Designing a minibinder against salivary lipocalin

Our target was salivary lipocalin from Triatominae.

Target sequence: MKTFIALTFIGILTYAYADIGSLNECKKPTPMDRFNATKFHSGTWFVTHVTNVTKPTECRTLATSKVGSNYIVEHDFTKGGKQGRLHCEAPQKTEKSLTFTCTFNGENIDKTIFIIMDTDYSDYALYYICSAITGANADRKPGDTVDNYLGARRTSGNTEIPDKLKSLTEGMEFKKCT

Starting binder sequence: SEEELERAAREATEFFLEGIPSADEVQFAIDVAREFLRQLRADPEDNSAWIEVLEEALRKFEKMYEALEAYEDYLDNN

Structure prediction before any mutation:
């Protein structure tokens, strides 16, 4: 009993550190006041700008919803040559951030902190994500951090940064999604 | 008791499987790990390898607690 419990617990600690140890590298943008996650997570968002174009999946179309007390984000995803949907799910832990657990075909992919910086819910959003990679895969190892600032719109094809966001995005190297 | 420690270890494990834990949840896991370490140190000749591994894990978790505490302060103050 002692050996089995200790090995299990030590294994969990090692795995959890690989998941979470990179989060201290995440940036800390000012969150939007009074964010309404339920209003945000309805319908579709089209990502139009990102600061880090490391993978095609950063420029994506988000299907959002709420199921019970959890917020859902889904978008197209490919792993190991297999196409499908990444499914991300979060309870709201604070009014200022959400923490998504993202899976593909039942397999954990990452855990992602989501911070909304500004949105009018009906047209535009500016947000930050910081992902901790869970489990080893071909491109990344546990403990790696990938982050991004993203601009999104409710209407596809609208690639102008709204005037309201110009001061918040000044100095960012936003790149248009192609 | 051993039964209580096993239950606490399972609870701590769930915090990490369900998402990113809070600083308080990491502190709980640290407390569980410290109790395992105390028990292992009662027989250090038989447990020396486990003691070393658990001490290293604790150092990493204490750094994680500090990072999460700072992150939660950032959210609370903005």
């Amino acid at each position: 009993m002692k050996t089995f419990i200790a090995l299990t617990f030590i294994g969990i600690l090692t795995y959890a550190y690989a998941d979470i140890g990179s989060l201290n590298e995440c940036k800390k943008p000012t969150p939007m006041d009074r964010f309404n996650a339920t209003k945000f997570h309805s319908g579709t968002w089209f990502v139009t700008h990102v600061t880090n174009v490391t993978k095609p999946t950063e420029c994506r179309t988000l299907a959002t919803s709420k199921v019970g007390s959890n917020y859902i984000v889904e978008h197209d995803f490919t792993k190991g040559g297999k196409q499908g949907r990444l499914h991300c799910e979060a309870p709201q832990k604070t009014e200022k951030s959400l923490t998504f657990t993202c899976t593909f075909n039942g397999e954990n992919i990452d855990k992602t902190i989501f911070i909304i910086m500004d949105t009018d819910y009906s047209d535009y959003a500016l947000y930050y994500i910081c992902s901790a990679i869970t489990g080893a895969n071909a491109d990344r190892k546990p403990g790696d951090t990938v982050d991004n600032y993203l601009g999104a719109r409710r209407t596809s094809g609208n690639t102008e940064i709204p005037d309201k966001l110009k001061s918040l995005t000044e100095g960012m190297e936003f790149k248009k999604c192609t | 008791s051993e039964e209580e420690l096993e239950r606490a270890a399972r609870e701590a494990t769930e915090f990490f499987l369900e998402g990113i834990p809070s600083a308080d949840e990491v502190q709980f896991a640290i407390d569980v790990a410290r109790e395992f370490l105390r028990q292992l140190r009662a027989d250090p000749e038989d447990n020396s390898a486990w003691i070393e591994v658990l001490e290293e894990a604790l150092r990493k978790f204490e750094k994680m607690y500090e990072a999460l505490e700072a992150y939660e302060d950032y959210l609370d103050n903005n």

Every structure and every change in binding here was computed, not measured.

We began with K60I, A67I and Y71W in the binder's third helix, where the original residues had no assignable contacts because the starting design could not be placed reliably. The predicted verdict was improved binding, and this design became the incumbent. I60 now lay against the target's L13 and Y17, I67 against its I20, L23 and N24, and W71 against its L23, C26, K28, I113 and I115. Larger or greasier side chains probably suited this mostly nonpolar surface, though the credit was shared.

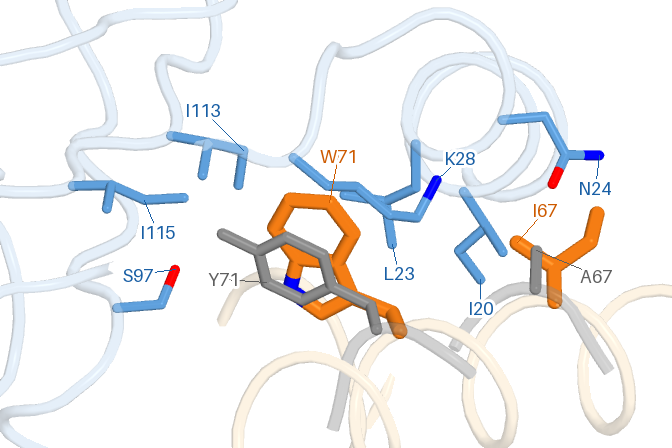
Y71W and A67I near target I20, L23, N24, K28, I113 and I115, with old side chains gray, new ones orange and target residues blue. Only one of the repeated predictions is pictured each time, with dashes for its possible hydrogen bonds; a bond that most other predictions lack is treated as absent in the text.

Next came A33L in the second helix, where alanine had made no consistent contact. The binder was now predicted to bind more readily, so we carried the mutation forward. Leucine reached the target's F9, and binder L54 gained contact with target A6, although binder T13 and I20 lost some contact. The longer side chain probably filled space beside the aromatic ring.

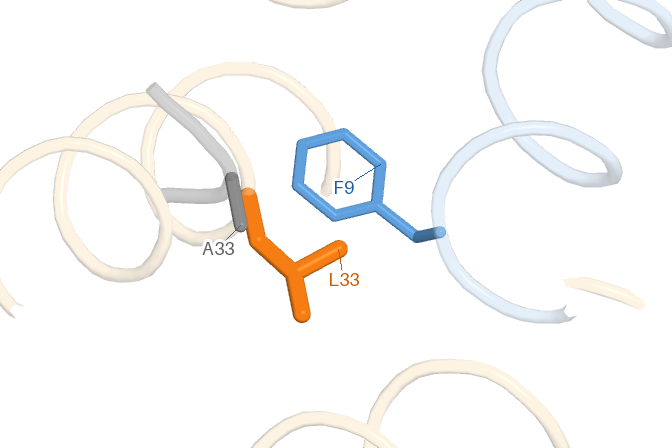
A33L with target F9.

Y74K replaced a third-helix tyrosine that rested on the target's K28, P29, P31 and I115 and hydrogen-bonded to the P29 backbone. Predicted binding was far worse than the incumbent's. No reliable pose remained. Rings stack well against prolines, and a flexible, charged lysine was probably a poor substitute, especially beside the target's own K28.

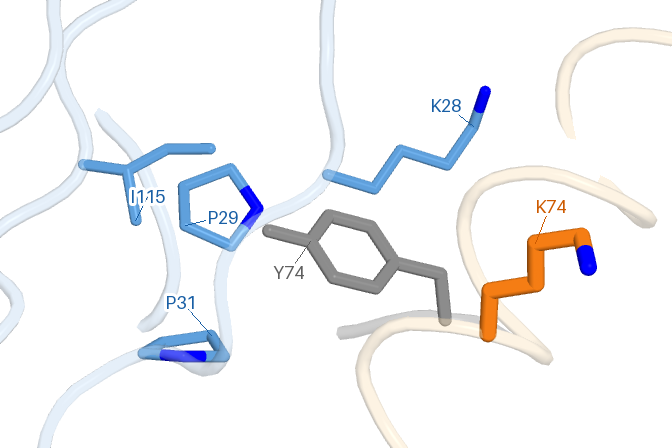
Y74K with target K28, P29, P31 and I115.

L40R changed a second-helix leucine that leaned on the target's K2. Predicted affinity went sharply down. Again the binder could not be placed with confidence. Leucine can cover the hydrocarbon stem of a lysine, whereas arginine may have brought like charges together.

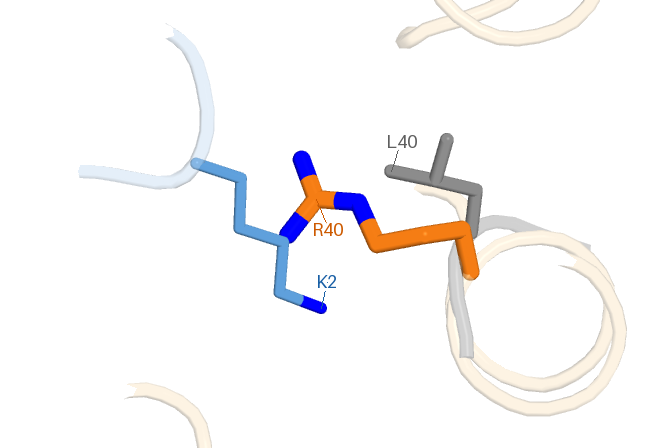
L40R beside target K2, with the variant laid onto the earlier design's pose.

L54V shortened a third-helix residue that touched the target's A6. The computed verdict was reduced binding. Valine made no lasting contact, and new contacts from binder A12 and W50 did not compensate. Reaching a target residue as small as alanine seemed to take leucine's length.

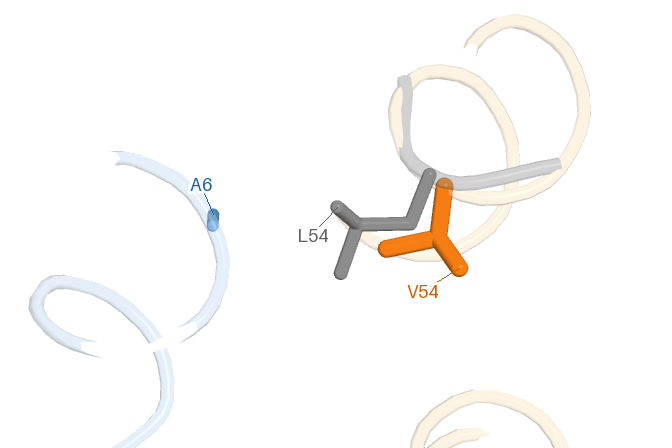
L54V with target A6.

With F36T, we changed a second-helix ring that spanned the target's K2, I5 and A6. The binder was then expected to bind less readily. Of these, threonine kept only I5, presumably because a small, polar side chain could not cover the same stretch of helix.

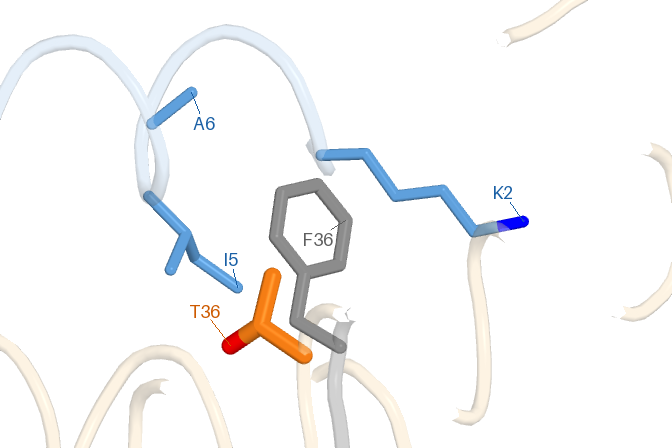
F36T with target K2, I5 and A6.

Another design combined I20G, L33I and Y74F. The binder's loop residue I20 had touched target L23, its L33 had touched F9, and its Y74 had held the patch around P29. Modelled binding was far below the incumbent's. The design had no dependable pose. It had given up a loop side chain, leucine's shape and tyrosine's hydroxyl together, so we could not single out a cause.

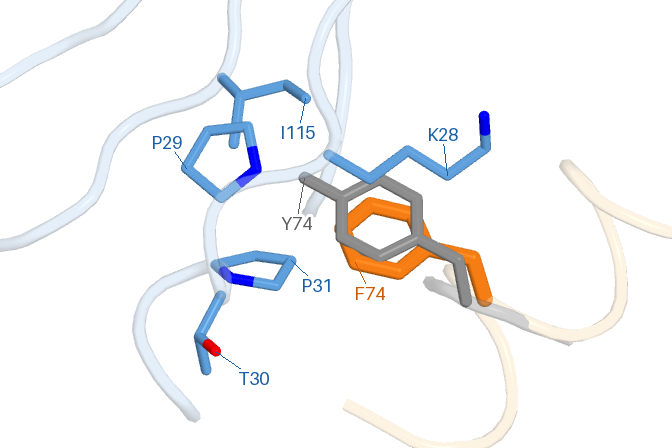
Y74F with target K28, P29, T30, P31 and I115.

L75Y altered a leucine late in the third helix that touched the target's S97 and made a backbone hydrogen bond to its K96. The affinity prediction went down. Tyrosine kept both interactions and added target I115, but binder Y74 lost I115 and binder M64 lost target L13. Despite gains elsewhere, the bulkier ring may have displaced useful neighbours.

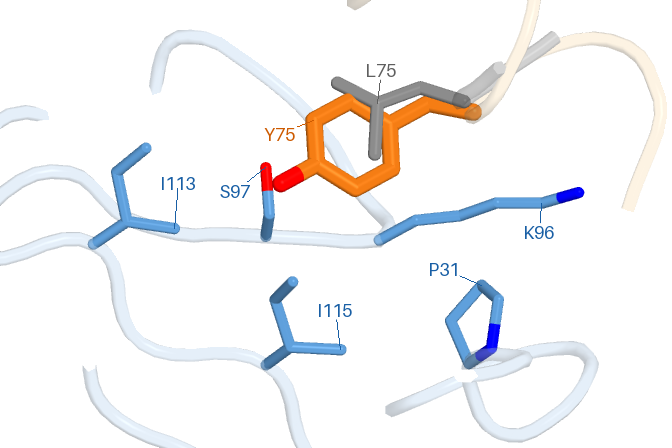
L75Y with target P31, K96, S97, I113 and I115.

We then tried E6M, L33V and W71I. In the first helix, E6 had met the target's F4 and I5, while L33 had met its F9 and W71 had bridged from its L23 to its I113 and I115. The predicted verdict was greatly reduced binding. No trustworthy pose emerged. Shrinking the side chains at 33 and 71 plausibly left gaps, but E6M could also have contributed.

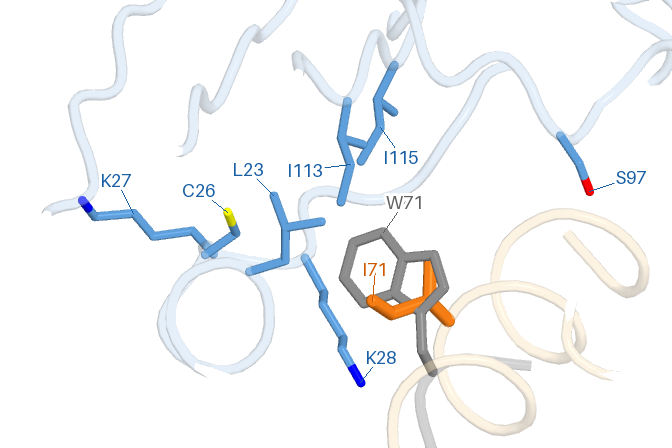
W71I with target L23, C26, K28, I113 and I115.

L33A, I60K and W71Y restored starting residues where the incumbent touched target F9, the L13 and Y17 pair, and the patch from L23 to I115. The binder was predicted to engage the target less readily. A33 still touched F9 in this model, but K60 lost L13, and Y71 kept only K28 and I113. Thinner nonpolar coverage was the likely cost. Notice that this design had a pose while differing from the start only by A67I, which suggested that I67 helped to seat the binder.

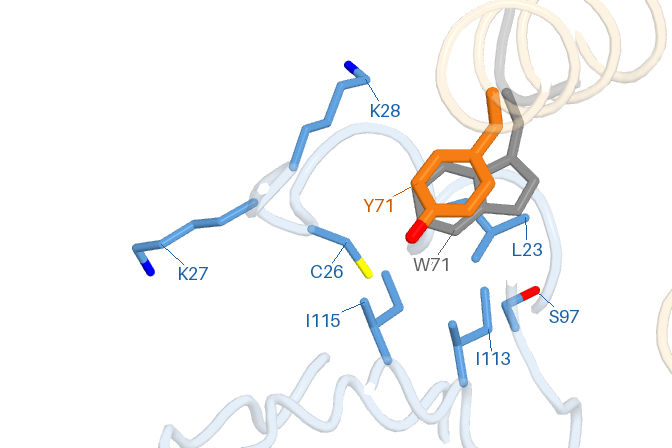
W71Y with target L23, C26, K28, I113 and I115.

L33S changed only the leucine facing the target's F9. Computed binding was worse than the incumbent's. Serine just grazed the ring, while binder L5 and L54 lost their contacts with target I5 and A6. A small hydroxyl side chain was probably a poor partner for phenylalanine.

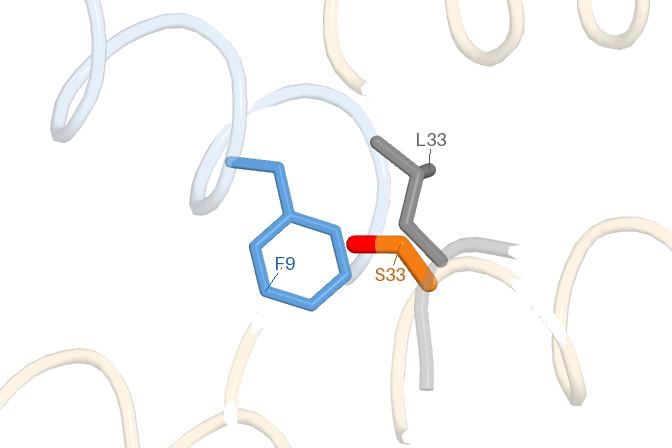
L33S with target F9.

A29L, L54I and F61M came together. In the second helix, A29 had only brushed target F9; in the third, L54 had touched target A6, and F61 had covered target F9, I12 and L13. Predicted affinity fell. Neither L29 nor I54 held a contact, and M61 kept only L13. Isoleucine thus echoed valine at 54, hinting that branching near the backbone fitted poorly there, though losing the ring at 61 could have mattered as much.

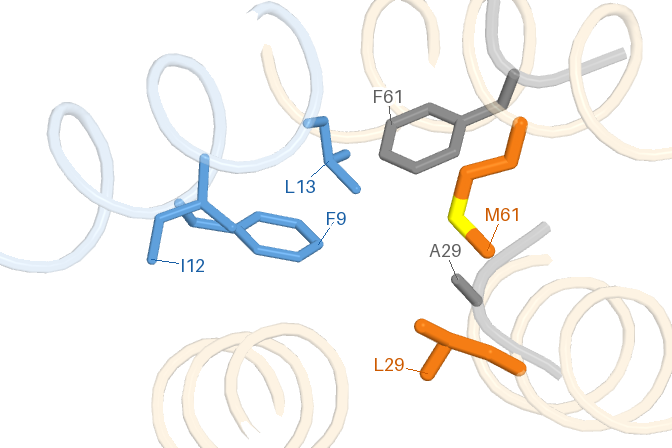
F61M and A29L with target F9, I12 and L13.

T13K replaced a first-helix threonine that only skimmed the target's T8 and I12. The modelled verdict was much reduced binding. Lysine made fuller contact with both, while binder L5 lost target I5. These contacts did not explain so large a drop, though a charge beside a nonpolar surface may have been costly.

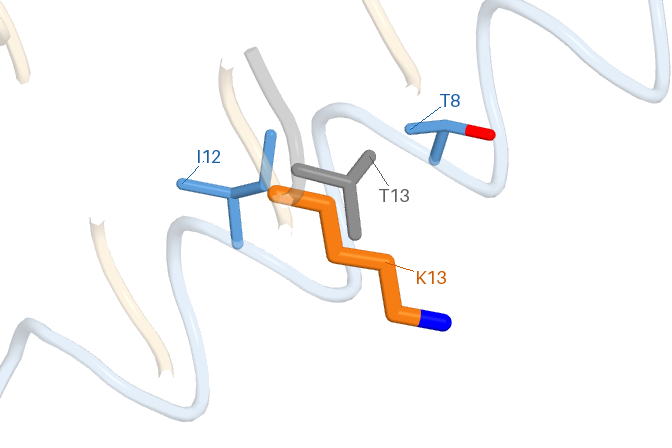
T13K with target T8 and I12.

A9S, R10W and L33A were applied together. The first helix's A9 and the second helix's L33 had flanked target F9, and R10 had rested on target F4. The binder was now expected to bind less readily. Each replacement kept its partner, but binder L54 lost target A6, as it had with L33S. Giving up leucine at 33 was a plausible cause, although the other mutations were never tested alone.

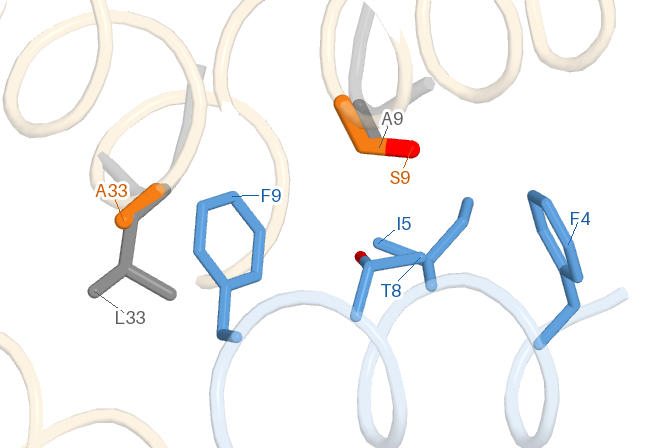
A9S and L33A with target F4, I5, T8 and F9.

N78D changed the binder's terminal residue, which touched target P31 and made a backbone hydrogen bond to target K96. Predicted binding was on par with the incumbent's, so we kept asparagine. Aspartate formed a salt bridge with K96 but also sat near the target's negative D33. Attraction and repulsion may have roughly cancelled.

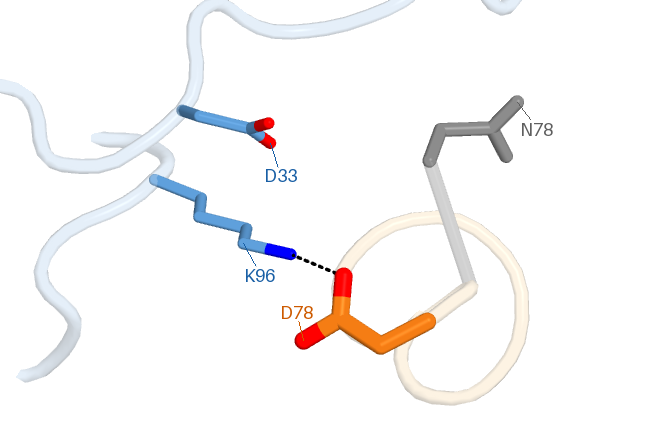
N78D with target D33 and K96, with the old binder laid onto the new pose.

T13N returned to the threonine that lightly touched target T8 and I12. Predicted affinity went up, and this design became the incumbent. Asparagine settled against both residues and hydrogen-bonded to target Y15, while binder I20 regained target T99. Since lysine had also touched T8 and I12, the advantage probably lay in a compact, neutral side chain that found a polar partner.

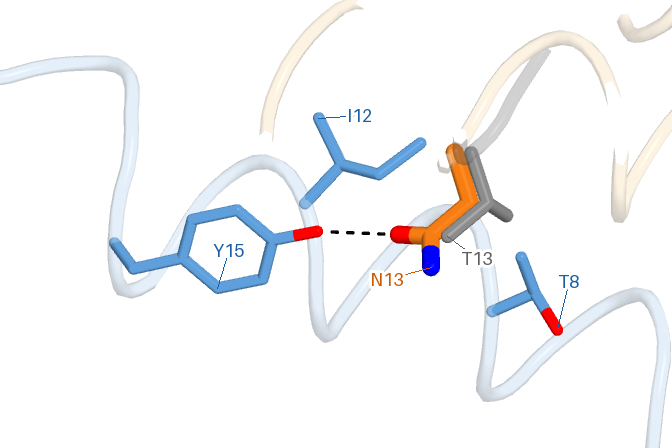
T13N with target T8, I12 and Y15.

That was the best design overall. It carried T13N, A33L, K60I, A67I and Y71W, had a confidently modelled interface, and was predicted to bind far better than the start.

Final binder sequence: SEEELERAAREANEFFLEGIPSADEVQFAIDVLREFLRQLRADPEDNSAWIEVLEEALRIFEKMYEILEAWEDYLDNN

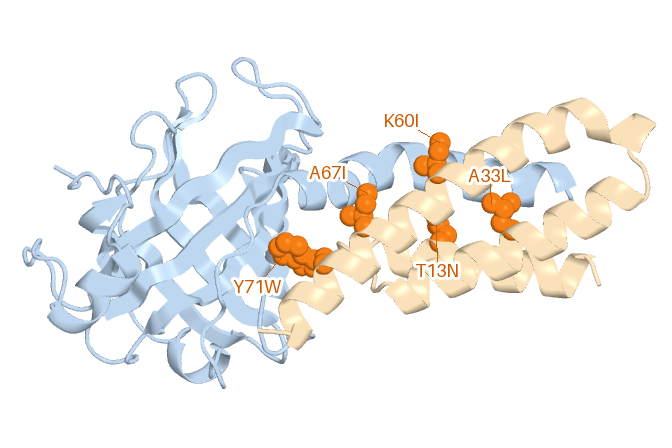
The whole final complex, with the target pale blue, the binder pale orange and side chains that differ from the start as orange spheres.

So what did this target want? The predictions favored broad nonpolar coverage of its N-terminal helical stretch, with binder L33 against target F9, L54 reaching A6, F36 spanning K2 to A6, and L40 beside K2. Binder I60, F61 and I67 extended that coverage, though they were changed only in combinations. Farther along, the predictions favored aromatic side chains, with binder W71 reaching the target's strand residues I113 and I115, and Y74 lying on its P29 and P31 with a hydrogen bond to the backbone. At binder position 13, they favored a neutral amide that could bond to target Y15.

The predictions argued against positive charges at binder positions 13, 40 and 74, smaller side chains at 33, 36 and 54, and a bulky ring at 75. A salt bridge from position 78 brought no predicted gain with a like charge close by.